Biochemist: A loop tyrosine stands out at this site on the target, a MEDS domain-containing protein from Clostridiaceae.

The target sequence, possibly just one domain, is: MINSDIFGFHSSFYYYGLEHLVLNMCKYIKDGIDKREKACIYTDQRIYLNLSKYLGEYGSYVECFDAGEMMNYYKKMKLDKIKLDLSKFIERNIEKGYTGIRFILQIDYVISKTCVEDFLRLDKDISNIISGARASCMCIYDFEDYLNNKDFIDDNVLKESYKNHFFRLYNGELKEHNLLMNLK

The starting minibinder, 66 residues long, is: GLLEVLKEHLEDYAEDVKKFPSKKAKKMLKDFYEHLKDKLKREIEDAEDEVEELEEVFEEKLEEIN

Structure prediction before any mutation:
Amino acid sequence: MINSDIFGFHSSFYYYGLEHLVLNMCKYIKDGIDKREKACIYTDQRIYLNLSKYLGEYGSYVECFDAGEMMNYYKKMKLDKIKLDLSKFIERNIEKGYTGIRFILQIDYVISKTCVEDFLRLDKDISNIISGARASCMCIYDFEDYLNNKDFIDDNVLKESYKNHFFRLYNGELKEHNLLMNLK
Amino acid sequence: GLLEVLKEHLEDYAEDVKKFPSKKAKKMLKDFYEHLKDKLKREIEDAEDEVEELEEVFEEKLEEIN
């Protein structure tokens, strides 16, 4: 049984490897589509193509956006304007028959198109931006990058993720968590 | 602390991999665990280096008294 809607939720998911990502994000996206939500994702092409492949016909309800363009827009606009534009975007999709939007952000990809500091600023604003909107935001973190000391997901990014997201995707469900990593 | 956070991630991952065939799931879980273990080992090594640095400062200051 599908539970209540997740509008206004700013959530995190920590994945290790492509198969783990695809399994969970396809289910997350399909759960939204079953509620007539549209999925709007900010992922690189590799992840988008893999998600689309496993989604099959569900892929027609997924639209992929450019993270660089998103970050440039965010940096230039005031928060009130962003909220207004989001409201208009949501309304256009409601007119198409959708009930709302599930946003998914691939964090290593977003950081690669801007910088850590600007992403962290956005991440602190997301809950406010989507507050009261028929939209949710899922931020997905590459734990393989984190554990192998790649350039994008470092200890600080991970620690901040625990502060900025009240929910974590676990076993197909959003669970409340309030973990504060004490990293050097 | 770090251990408790990594334990929660391991537990979450363990549940997620149950969706795969048993042999594959076990391999995925072991690979994740090994990388979590390596992360903790690096933290231990860093802490040991900090102790060594502190000891060097102590020995230097102790010698200045003599």

Structural biologist: All the structures and binding effects here are computed, not measured. Each step is compared with its parent, the best design up to that point.

Biochemist: What does H9M do in the binder's first helix?

Structural biologist: Predicted binding is greatly reduced. Methionine keeps histidine's contacts with target Y14, F143 and Y162 and adds L158, but loses the hydrogen bond to Y162. The binder also shifts, giving up contacts with target E19. That hydrogen bond may help position the helix.

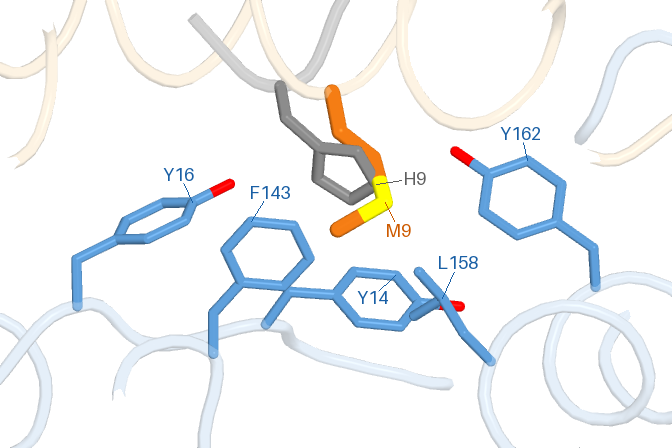
H9M near target Y14, F143 and Y162, with the old side chain gray, the new one orange and target residues blue. Throughout, dashed lines are the polar contacts of just the one model drawn; some don't hold up in repeat predictions, and the text doesn't count them.

Biochemist: And H35A, in the second helix?

Structural biologist: It is predicted to bind better and becomes the parent. Histidine hydrogen-bonds to target Y16 and touches L147, while alanine rests against both. Binder D31 also loses its bond to Y16, and binder L6 leaves target F143. Perhaps the ring fits awkwardly despite its hydrogen bond.

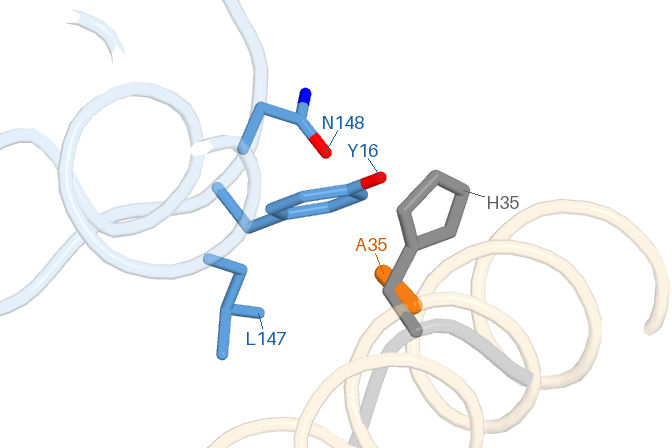
H35A beside target Y16, L147 and N148.

Biochemist: What about E15D together with E50D?

Structural biologist: Computed binding goes up sharply, and both are carried forward. In the first helix, the shorter D15 stays against target Y170 and adds a hydrogen bond to it, while binder V5 reaches target L183. Position 50, in the third helix, has no lasting target contact either way. This step cannot separate the two substitutions.

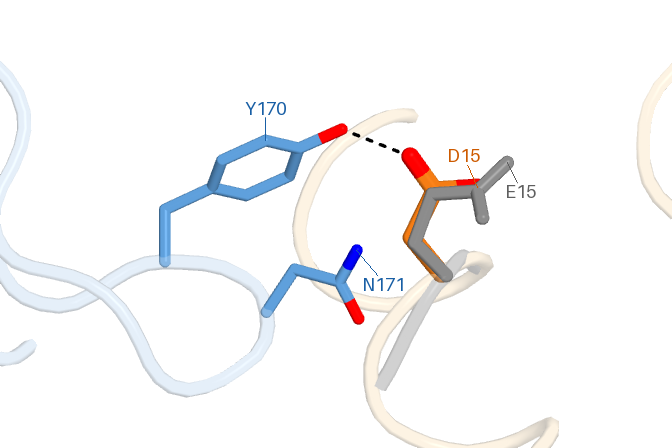
E15D with target Y170 and N171.

Biochemist: How does L36A fare in the second helix?

Structural biologist: Predicted affinity increases, making this the new parent. Leucine touches target F143 and L147, alanine only L147. Binder L6 returns to F143, and binder K39 gains a hydrogen bond to the backbone of target Y146. A smaller side chain may let its neighbours settle.

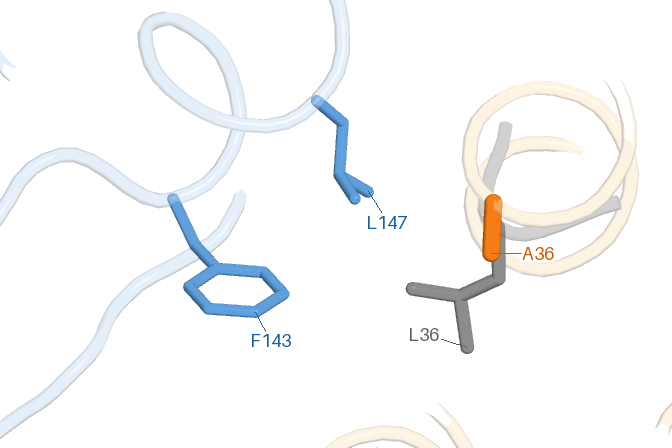
L36A next to target F143 and L147.

Biochemist: What happens with D16A and K39F, one in each of the first two helices?

Structural biologist: The pair is predicted to bind far worse. A16 loses aspartate's hydrogen bond and packing with target H20. F39 lies against target Y146, L147 and K150 but cannot make lysine's bond to the Y146 backbone. Binder K19 and F20 lose contacts too. Either substitution, or both, could be responsible.

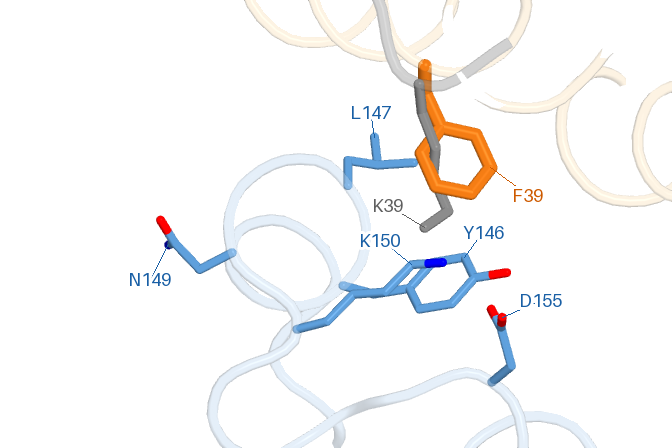
K39F among target Y146, L147 and K150.

Biochemist: And D12F, in the first helix?

Structural biologist: Predicted binding is essentially unchanged, so the parent stays. Aspartate forms a salt bridge with target R168 and touches Y170, whereas phenylalanine lies against both. Packing by the ring may offset the lost charge pair.

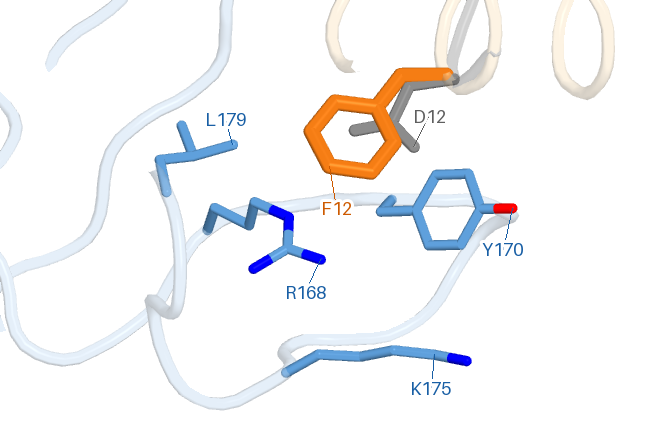
D12F beside target R168 and Y170.

Biochemist: What about its neighbour, Y13F?

Structural biologist: That is predicted to be harmless, but is not kept. Either ring sits against target Y16 and H20, suggesting that the hydroxyl adds little.

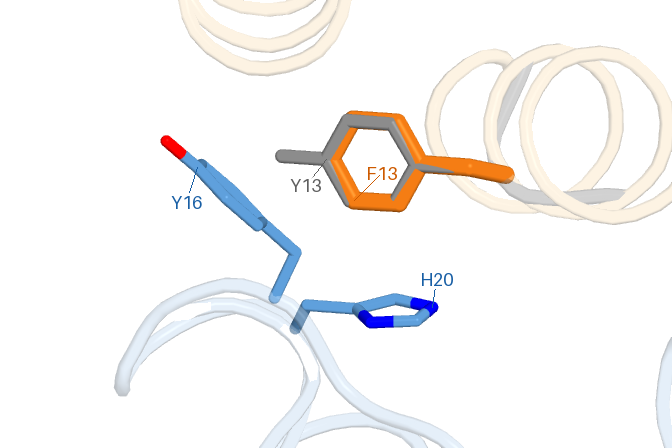
Y13F with target Y16 and H20.

Biochemist: What does the reversal D15E do alone?

Structural biologist: Computed binding holds steady, and D15 stays. Glutamate still touches target Y170 but loses the hydrogen bond, so that bond seems unlikely to explain the earlier large gain. This points toward E50D, although the parent has changed since then and the contacts offer no mechanism.

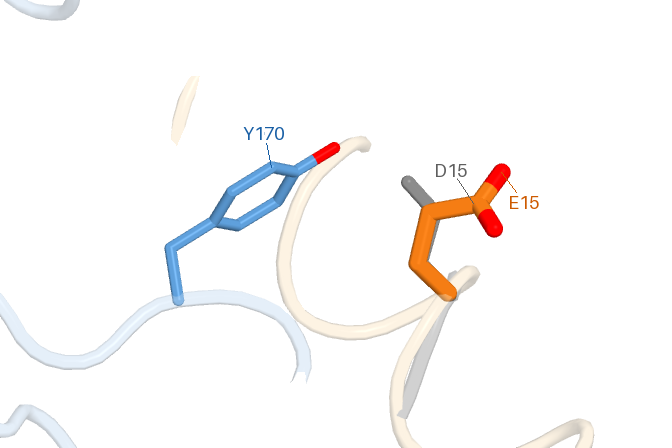
D15E next to target Y170.

Biochemist: How about K39N, in the second helix?

Structural biologist: Predicted affinity hardly moves, and lysine is retained. Asparagine gives up target Y146, still touches L147, and hydrogen-bonds to the L147 backbone instead. Both side chains can donate a hydrogen bond, unlike phenylalanine, which may be why they are interchangeable.

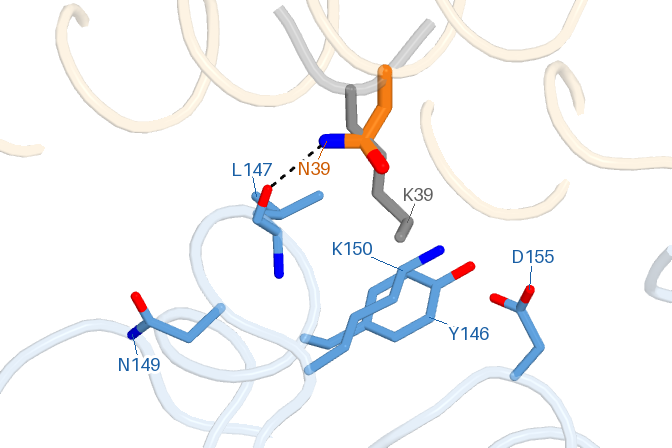
K39N near target Y146 and L147.

Biochemist: And D31S, earlier in that helix?

Structural biologist: It is predicted to bind about equally well and is not adopted. Aspartate only grazes target Y16, while serine hydrogen-bonds to it through both backbone and side chain. Such bonds may merely replace ones made with water.

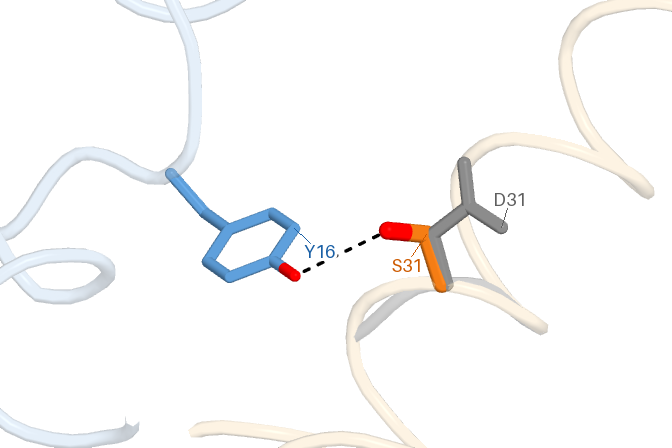
D31S beside target Y16.

Biochemist: Back in the first helix, what does H9N do?

Structural biologist: Predicted binding is about the same, so histidine remains. Asparagine loses target Y14, but keeps the F143 contact and the Y162 hydrogen bond, and adds a bond to R168. Set beside methionine, this suggests that polar bonding matters more here than hydrophobic bulk.

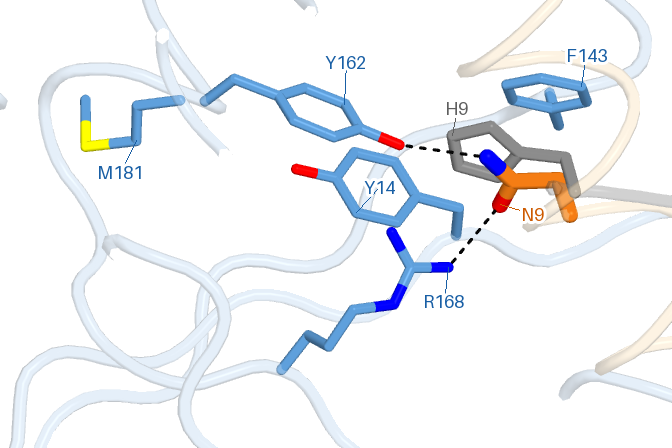
H9N among target Y14, F143, Y162 and R168.

Biochemist: What comes of K19L with A36W?

Structural biologist: Together they are predicted to be very harmful. At the end of the first helix, L19 keeps lysine's contact with target L23 but loses its bond to N171. W36 extends beyond target L147 to F143 and Y146, while binder L6 and K39 lose the contacts they gained with L36A. Crowding by tryptophan is plausible, though its effect is not isolated.

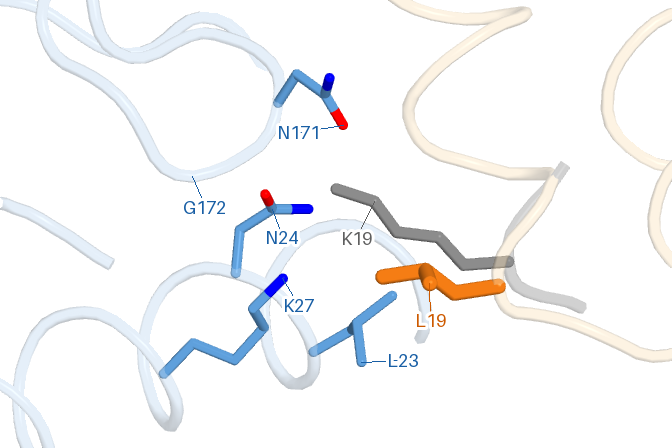
K19L near target L23, K27 and N171.

Biochemist: And K19E by itself?

Structural biologist: Computed binding stays level, and the parent stands. Glutamate still touches target L23 and replaces a like-charge encounter with target K27 by a salt bridge, but loses the N171 bond. These may cancel. The tolerance here also casts some suspicion on W36 in the previous step.

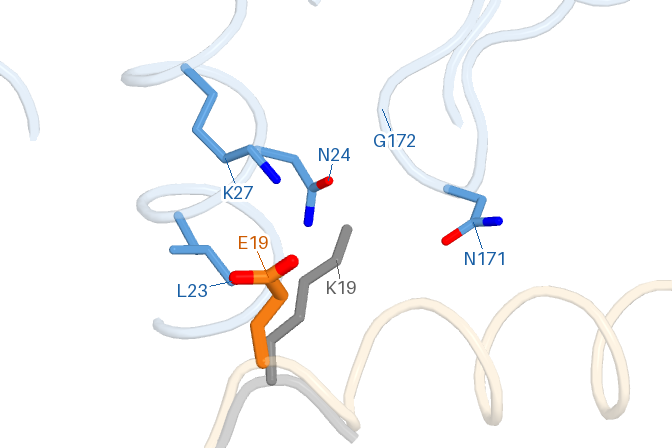
K19E with target L23, K27 and N171.

Biochemist: What if A35H and A36L restore both starting residues?

Structural biologist: Predicted affinity decreases, so the alanines stay. Binder H35 and D31 regain hydrogen bonds to target Y16, and L36 touches target L147 as alanine does, but binder K39 loses its bond to target Y146. The outcome agrees with the two earlier single substitutions.

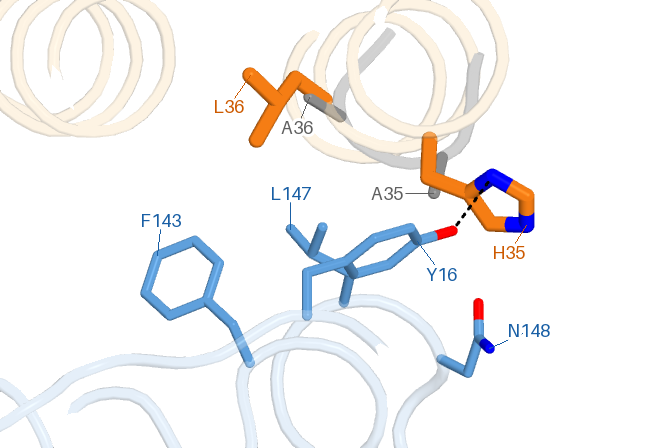
A35H and A36L beside target Y16, F143 and L147.

Biochemist: How does A35E compare with the parent?

Structural biologist: It is predicted to be harmless, without a gain to carry forward. Glutamate keeps alanine's contacts with target Y16 and L147 and hydrogen-bonds to Y16 and N148. However, it approaches the negative target E144, and binder A36 loses target L147, which may offset those bonds. Size alone therefore seems not to be histidine's problem.

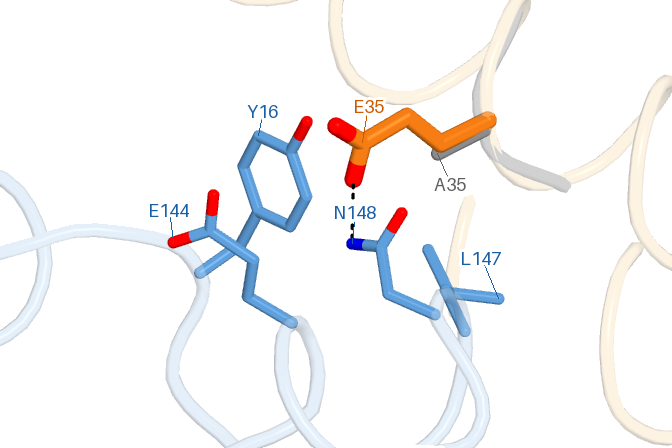
A35E among target Y16, E144, L147 and N148.

Biochemist: What about F32L, a turn earlier in that helix?

Structural biologist: Computed binding goes down steeply, so F32 stays. Phenylalanine spans target Y16, F143 and L147, whereas leucine reaches only the latter two. The broad ring probably fills this hydrophobic patch in a way that leucine cannot.

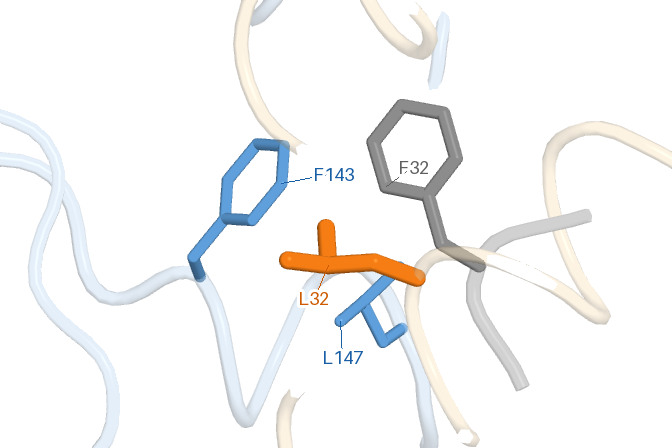
F32L near target F143 and L147, with the old binder laid onto the new pose.

Biochemist: And E8R combined with R42T?

Structural biologist: Predicted binding is little changed, and neither is kept. In the first helix, R8 loses glutamate's contact with target M181 and sits near the positive R168. In the second, T42 loses arginine's bond to the backbone of target L147. Both look unfavorable, so the contacts do not explain the tolerance.

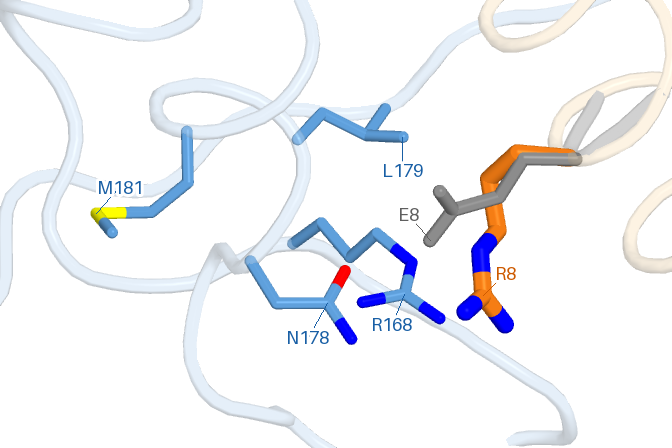
E8R beside target R168 and M181.

Biochemist: What does D15E do alongside S22A?

Structural biologist: Predicted affinity is about the same, leaving the parent in place. E15 again touches target Y170 without the hydrogen bond. Position 22, at the start of the binder's second helix, has no persistent target contact with either side chain.

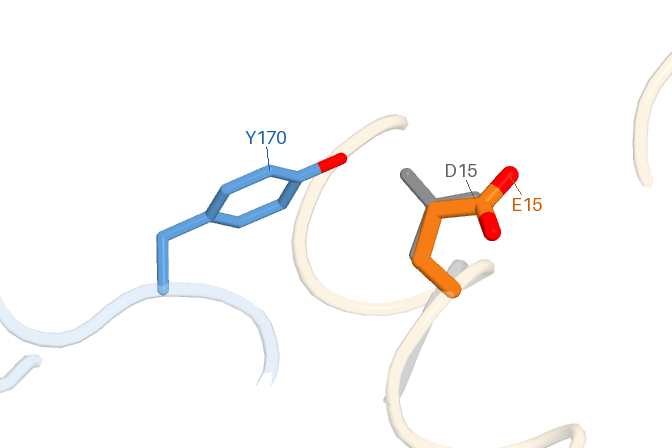
D15E against target Y170.

Biochemist: Which design comes out best overall?

Structural biologist: The one carrying E15D, H35A, L36A and E50D. It is predicted to bind far better than the start, with a confidently modelled interface.

Its sequence is: GLLEVLKEHLEDYADDVKKFPSKKAKKMLKDFYEAAKDKLKREIEDAEDDVEELEEVFEEKLEEIN

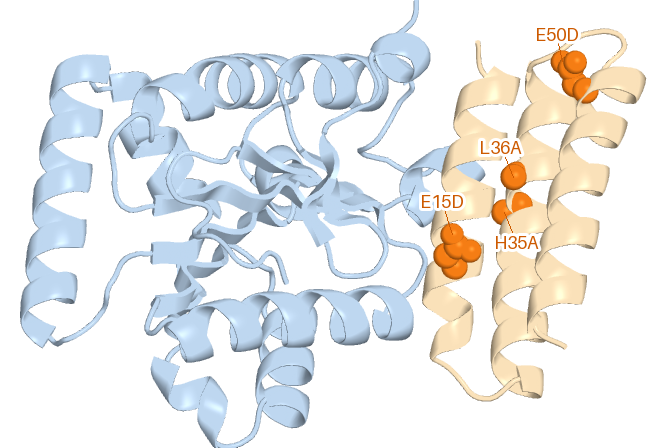
The whole final complex, with the target pale blue, the binder pale orange and side chains that differ from the start as orange spheres.

Biochemist: So what does this target want from a binder?

Structural biologist: On the binder's second helix, the predictions favor phenylalanine at 32, spanning target Y16, F143 and L147, with alanine at 36 and alanine or glutamate at 35. At 39, either lysine or asparagine supplies a hydrogen bond to the target backbone.

On the first helix, they favor histidine or asparagine at 9, bonded to target Y162. Either tyrosine or phenylalanine serves at 13, and positions 12, 15 and 19 each tolerate a substitution. Aspartate at 50 is worth retaining, though its apparent benefit is unexplained.

The predictions argue against methionine at 9, leucine at 32 or 36 and histidine at 35, as well as the pairs D16A with K39F and K19L with A36W. An added hydrogen bond or salt bridge often leaves computed binding unchanged, so the fit around target Y16, F143 and L147 appears the better guide.